The target was a lipocalin family protein from Croceivirga.

Target sequence: MKSIFKPLTFLCLLILFSCEKSTVEEEAIVADDAIIGLWNLVQIDDEDVTDLDCYNDSYIESDGENISFYILDLNEDGSCTEILVGTEALTIEEDFYYIGDEAMDFTITGNTLTWRVNATLTLLFKR

Starting minibinder sequence: GKKTREEVRREADERLKRNLEKLKPIFDKYFPGEDPIEVLRKAKKNIELAVVIFVQLGGDDEEVLDRLLKKLRKALQ

Structure prediction before any mutation:
């Protein structure tokens, strides 16, 4: 519950103009509701996948408590098979989402989710 | 102290290697004599990506991995 907090109510009154930094949706880089949605894969390591059959329909889906990873795989006959790679519970500690005790480098800015999977693989998603 | 994003990425690399060592017997069934890291470095498209994500997340369901590796071997032929 982000925008409902009024931690500095009279300070916000003085700047009731449009909370800039301290009381708005930018309060944290990582928040449960920031990751909610269906996020379509759009890049693998800076290579656009929007023109790649099946891959352009791969996605992440989250309700804020869990996250599921789906890859659409191109079959030899041209059809796509949806593969649920995994569903994991999410927690948040400090500046990171966690799956179990492992920190995930998810960066969300507006409708763009960037996942640096490891040092050699980065995925970009849009919702 | 607090982790940096660079530390998180390094930990992810180490985790990938650890997870592959645990899964090496299954991996070797489909890619005998090959370095799993090198096979997965091609994982930009298709089933390779699914395998990398499965391993990265610490997946341990051997039946799922068997299916993924069968598809990967076929895709690389």
């Amino acid at each position: 519950m982000k925008s409902i907090f009024k931690p500095l109510t009279f300070l916000c009154l003085l700047i009731l103009f449009s909370c800039e930094k301290s009381t708005v949706e930018e309060e944290a880089i990582v928040a449960d509701d920031a990751i909610i949605g269906l996020w379509n894969l759009v890049q693998i390591d800076d290579e656009d996948v929007t023109d790649l059959d099946c891959y352009n329909d791969s996605y992440i889906e989250s309700d804020g408590e869990n996250i599921s990873f789906y890859i659409l795989d191109l079959n030899e006959d041209g059809s796509c098979t949806e593969i649920l790679v995994g569903t994991e519970a999410l927690t948040i500690e400090e500046d990171f989402y966690y799956i179990g005790d492992e920190a995930m480098d998810f960066t969300i800015t507006g409708n763009t989710l960037t996942w640096r999977v490891n040092a050699t693989l980065t995925l970009l998603f849009k919702r | 102290g607090k982790k940096t994003r660079e530390e998180v990425r390094r930990e992810a690399d180490e985790r990938l290697k650890r997870n592959l060592e645990k899964l090496k017997p299954i991996f070797d069934k489909y890619f005998p004599g090959e370095d799993p890291i090198e096979v997965l470095r091609k994982a930009k498209k298709n089933i390779e990506l699914a395998v990398v994500i499965f391993v990265q997340l610490g997946g341990d369901d051997e039946e799922v991995l068997d299916r993924l590796l069968k598809k990967l071997r076929k895709a690389l032929q």

All structures and outcomes were computed rather than measured, each effect reflecting a model's assessment of the predicted interface.

## Step 1: R15V/L49E/F54Y

R15V/L49E/F54Y left the predicted likelihood of binding essentially unchanged. V15, in helix 1, still touched target E102 but could not keep arginine's salt bridge. In helix 3, E49 gave up leucine's contacts with target I71 and L123 and lay against I44 and L121, near the like-charged D45. Y54 leaned more firmly on target V85, possibly offsetting these losses. The starting design remained the current lead.

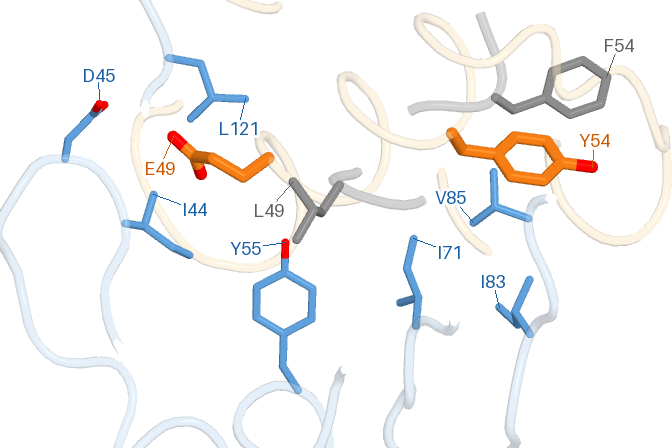
L49E and F54Y near target I44, D45, V85 and L121, with old side chains gray, new ones orange and target residues blue. These views use one predicted model apiece and draw its polar contacts as dashes; the discussion ignores those that don't recur across predictions.

## Step 2: R5Q/K44M/L57Y

The calculation disfavored R5Q/K44M/L57Y, and it was dropped. In helix 1, R5 had rested on target F96, formed a salt bridge with D105 and hydrogen-bonded to T107; Q5 managed only a hydrogen bond to D105. Loop residue M44 made no lasting contact, while Y57 in helix 3 retained target F69 and W115 and added M104. Losing arginine's charge and reach was a plausible cause, though not an isolated one.

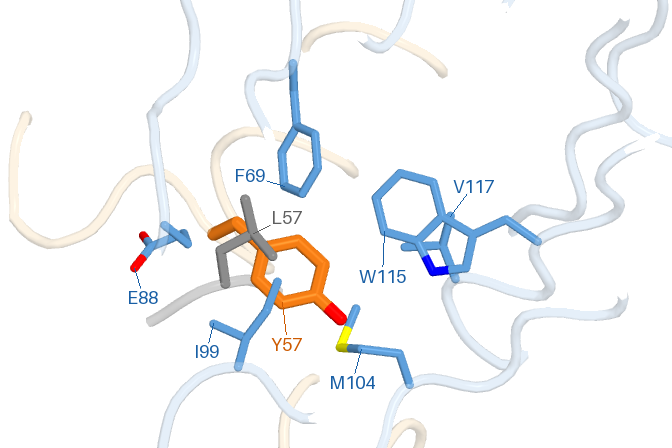
L57Y beside target F69, M104 and W115.

## Step 3: N46H/I47G/A50G

By the model, N46H/I47G/A50G was more likely to bind, and it became the current lead. The swapped helix 3 residues themselves lost contact: H46 lacked asparagine's packing and backbone hydrogen bond with target Y55, G47 only grazed Y55, and G50 loosened alanine's contact with target I71. Binder K44, however, now reached target L121 and the T120 backbone. Smaller side chains may have let the helix settle differently.

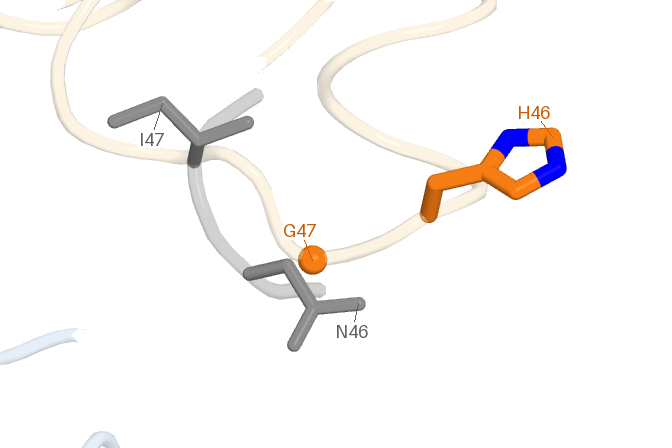
N46H and I47G, with the old binder overlaid on the new pose and no target residue close enough to draw.

## Step 4: E48A/V64Q

E48A/V64Q was favored by the calculation and carried forward as the current lead. E48, in helix 3, had hydrogen-bonded to target Y55 but sat near the acidic D73; alanine rested on Y55 without that charge. In helix 4, where valine had only skimmed the target, Q64 hydrogen-bonded to the L84 backbone and lay against V85. Either reduced repulsion or the new bond could have helped.

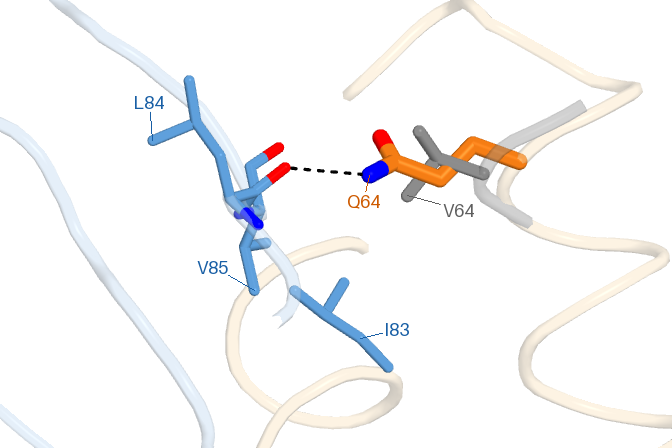
V64Q beside target I83, L84 and V85.

## Step 5: K24Q/R67E

K24Q/R67E made no clear difference to the calculation and was not kept. Neither position, in helices 1 and 4 respectively, held a stable target contact before or after, which probably explained why even a charge reversal was tolerated.

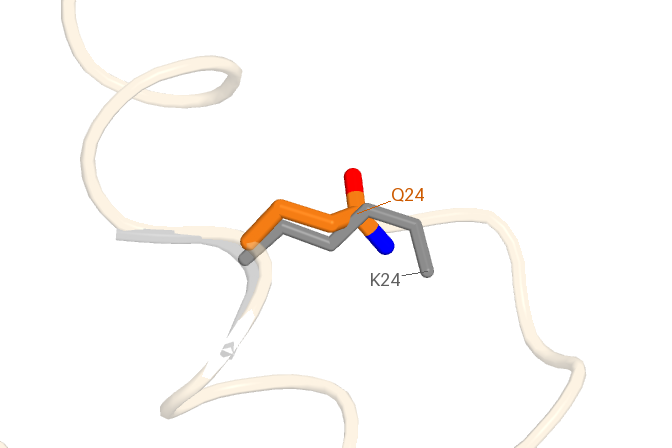
K24Q, with no target residue close enough to draw.

## Step 6: R9N/L16M/K74L

With R9N/L16M/K74L, binding was about as likely by the model, so the current lead stood. In helix 1, N9 gave up the salt bridge to target D105 but also removed a positive charge beside target R116, which now paired with binder D13. M16 pressed more closely on target N118, and L74 in helix 4 lost the salt bridge to target E76. Gains and losses may have canceled.

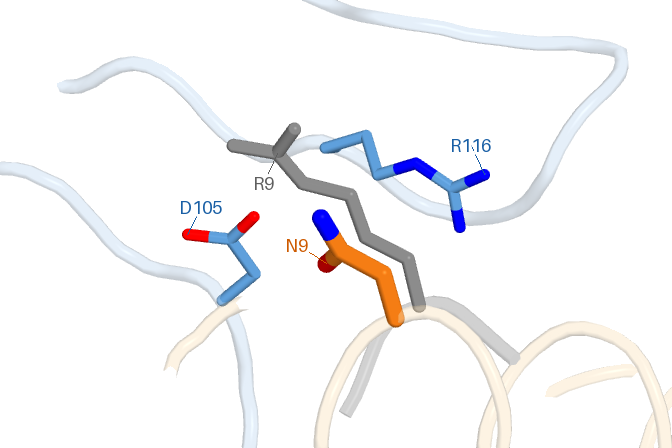
R9N beside target D105 and R116.

## Step 7: Q56S

The calculation was indifferent to Q56S, which was set aside. Glutamine in helix 3 had lain against target V117 and hydrogen-bonded to N118, whereas the shorter serine only brushed V117. That hydrogen bond therefore appeared dispensable.

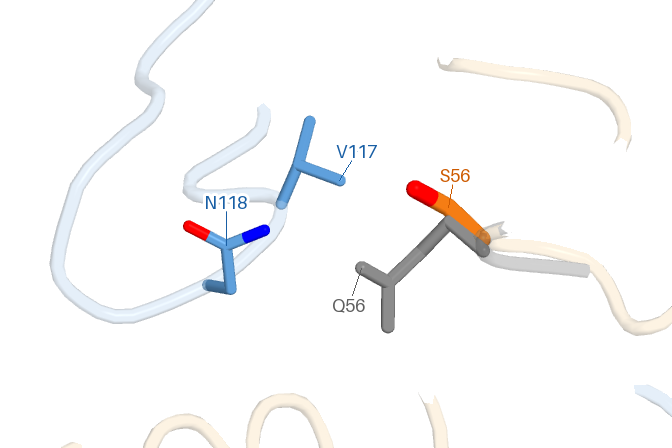
Q56S beside target V117 and N118.

## Step 8: R9Q/L57E

R9Q/L57E was far less likely to bind, by the model, and was discarded. Q9 replaced the salt bridge to target D105 with hydrogen bonds to D105 and R116. E57 lost leucine's packing against target F69 and W115 and brought its charge near E102. Because position 9 had tolerated a neutral amide in step 6, the likelier culprit was the carboxylate introduced at an aromatic, water-excluding patch.

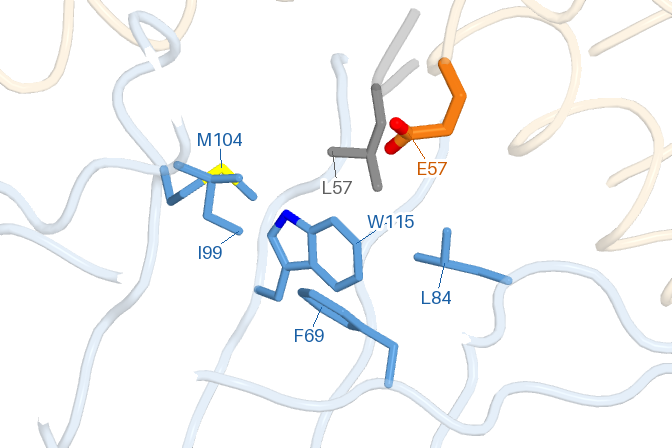
L57E near target F69, M104 and W115.

## Step 9: V8W

V8W was strongly disfavored by the calculation and was not retained. Valine in helix 1 had fitted against target F96, A103 and D105; tryptophan kept F96 and A103, reached Y98 and lost D105. Binder H46 and A48 also left target Y55, but that had happened without penalty in step 6. The indole was probably too bulky for this spot, despite its new aromatic neighbor.

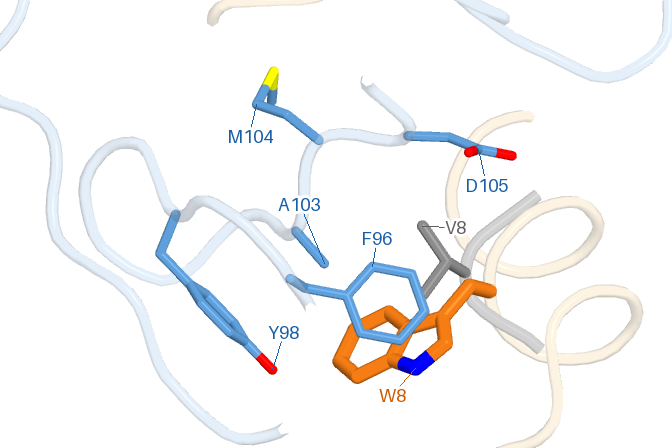
V8W among target F96, Y98, A103 and D105.

## Step 10: K44Y/K71E

K44Y/K71E was neither favored nor disfavored, leaving the current lead in place. Y44 still touched target L121 and hydrogen-bonded to T120, but lacked lysine's salt bridge to D45. In helix 4, E71 lost the salt bridge to target D73 and the hydrogen bond to N75. These charge pairs seemed to contribute little, perhaps because water competes well for such groups.

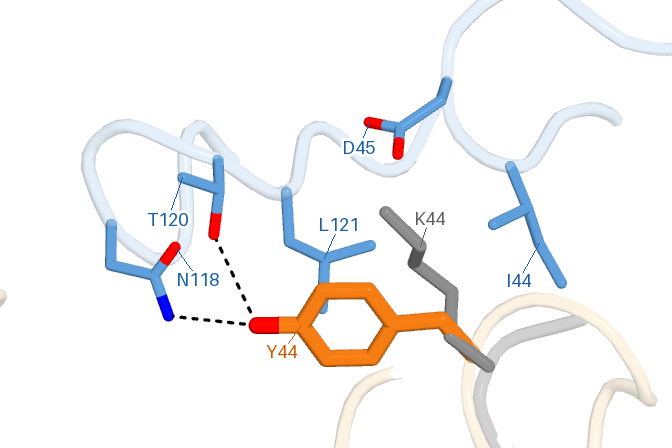
K44Y near target I44, D45, T120 and L121.

## Step 11: K2E

After K2E, the modelled chance of binding was much the same, and the swap was not adopted. This N-terminal loop residue lost its salt bridge to target D95 and made no lasting replacement contact. A flexible terminus could presumably keep the new negative charge clear of the target.

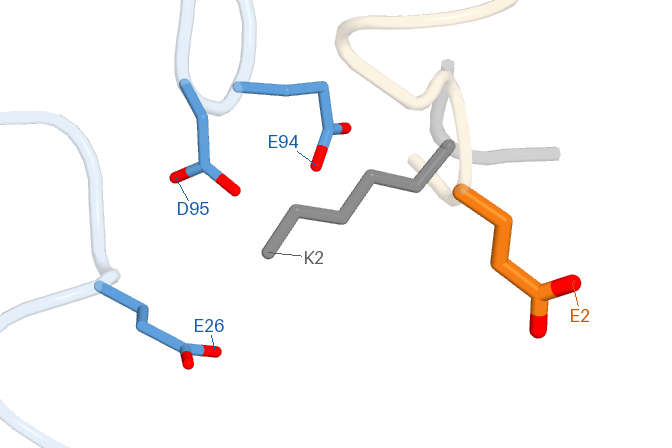
K2E near target E26, E94 and D95.

## Step 12: T4A/K44R/Q64Y

The model rated T4A/K44R/Q64Y less likely to bind, so the current lead was retained. Position 4, near the N-terminus, only grazed target F96 in either form. R44 kept the salt bridge to target D45 but lost T120 and L121. Y64 lay against target I83, giving up V85 and the hydrogen bond to the L84 backbone. That lost bond would fit the result of step 4, although the arginine could also have been responsible.

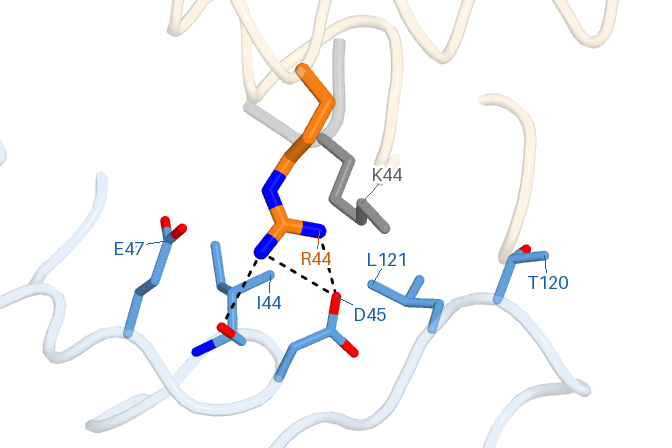
K44R near target I44, D45, T120 and L121.

## Step 13: G47Q

G47Q made binding more likely, by the model, and the variant became the current lead. Glutamine itself had no stable target contact, where glycine had skimmed I44, L52 and Y55. Instead, binder K45 took over from K44 the contacts with target I44, D45 and the T120 backbone. Since glutamine suits a helix better than glycine does, it may have steadied the start of helix 3.

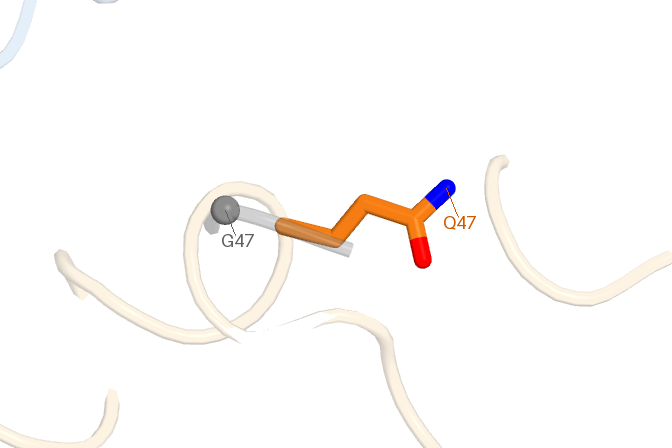
G47Q, with the old binder overlaid on the new pose and no target residue close enough to draw.

## Step 14: H46M

H46M left the calculation's verdict about the same and was not carried forward. Methionine lay against target L52 and Y55 just as histidine had, suggesting that packing there did not require a ring.

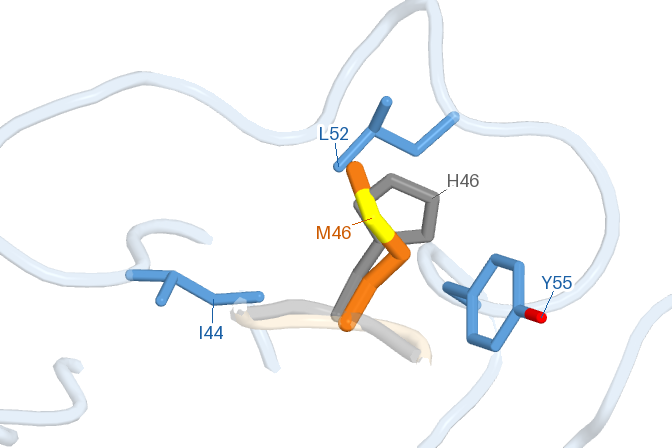
H46M beside target I44, L52 and Y55.

## Step 15: V8L/L16V/Q56E

V8L/L16V/Q56E was disfavored relative to the current lead and dropped. L8 touched the same target residues as valine, but binder R5 lost target F96 and binder R9 lost its salt bridge to D105. V16 drew back from target N118, while E56 kept its hydrogen bond to N118 and exchanged V117 for L121. Crowding at position 8 would agree with step 9, but the added charge on an acidic target might also have counted.

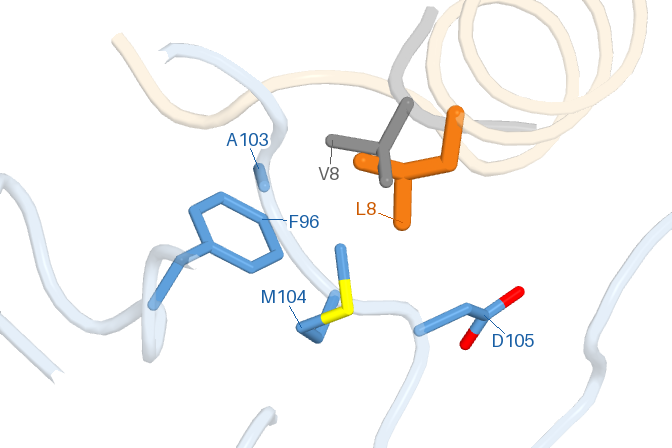
V8L among target F96, A103 and D105.

## Step 16: R5K/F54L/L68G

By the model, R5K/F54L/L68G was much less likely to bind, and it was not kept. The binder shifted on the target. K5 preserved the links to target D105 and T107 and bonded to the F106 backbone, but left F96. L54 lost phenylalanine's contact with target V85, and G68 lost leucine's contact with target I83. Removing hydrophobic bulk from helices 3 and 4, with a glycine that could weaken helix 4, may have unseated the binder.

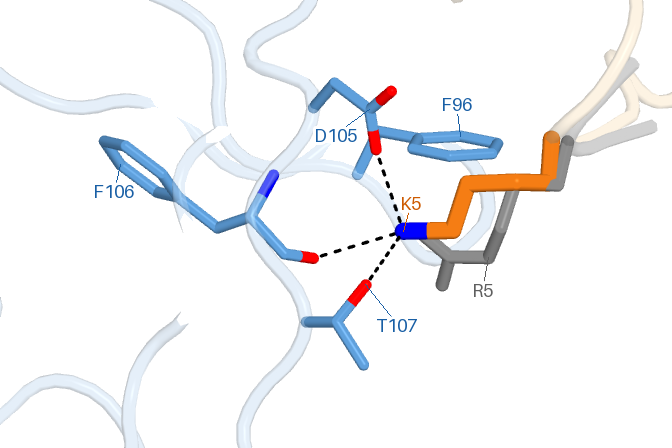
R5K near target F96, D105, F106 and T107.

## Step 17: R9N/R15A

The calculation showed no clear preference for or against R9N/R15A, so the current lead stayed. N9 still touched target R116 but lost the salt bridge to D105. A15 lost the salt bridge to target E102, which binder R18 took up, possibly in compensation. Both swapped arginines thus appeared replaceable.

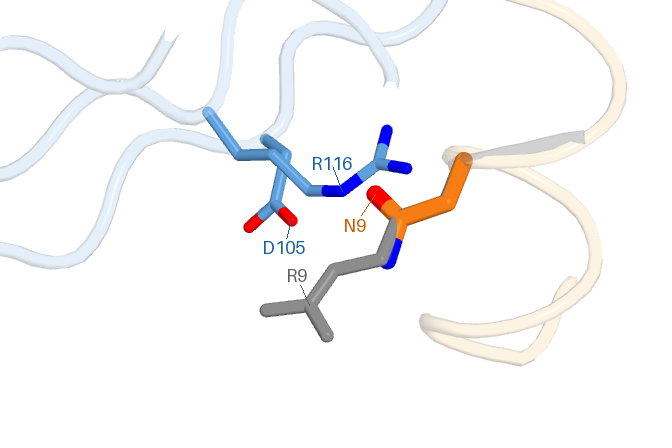
R9N beside target D105 and R116.

## Final design and target preferences

The best design came from step 13 and differed from the start by N46H/I47Q/E48A/A50G/V64Q. By the model, it was far more likely to bind, and its interface was predicted with confidence.

Final sequence: GKKTREEVRREADERLKRNLEKLKPIFDKYFPGEDPIEVLRKAKKHQALGVVIFVQLGGDDEEQLDRLLKKLRKALQ

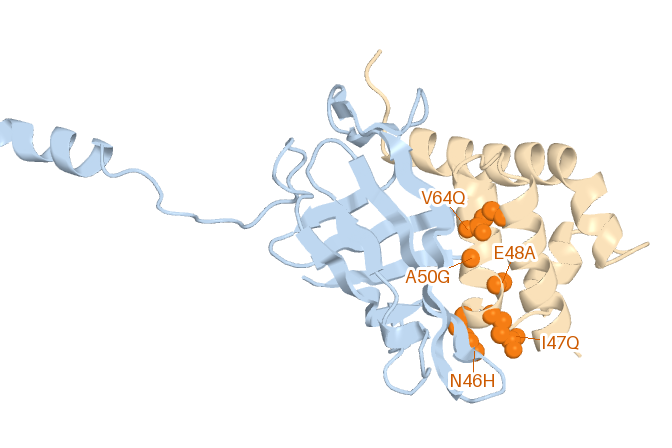
The final complex, with the target pale blue, the binder pale orange and side chains that differ from the start as orange spheres.

The predictions favored a hydrophobic face on helices 3 and 4: L57 and I53 against target F69 and W115, L49 and V52 against L121, F54 against V85, and L68 against I83. Positions 52 and 53 were never varied, and position 49 tolerated glutamate alongside other swaps. On helix 1, the model preferred a compact valine at position 8, against target F96 and A103, and apparently arginine at position 5, spanning F96, D105 and T107.

Around this core, the calculation favored glutamine over glycine at position 47 and, as a pair, an uncharged residue at position 48, near target D73, with a hydrogen-bond donor at position 64 for the target L84 backbone. Salt bridges from binder positions 2, 9, 15, 71 and 74 could be given up with little predicted cost. The features to avoid were a large side chain at position 8 and, judging from combined swaps, an acid at position 57 or reduced hydrophobic bulk at positions 54 and 68.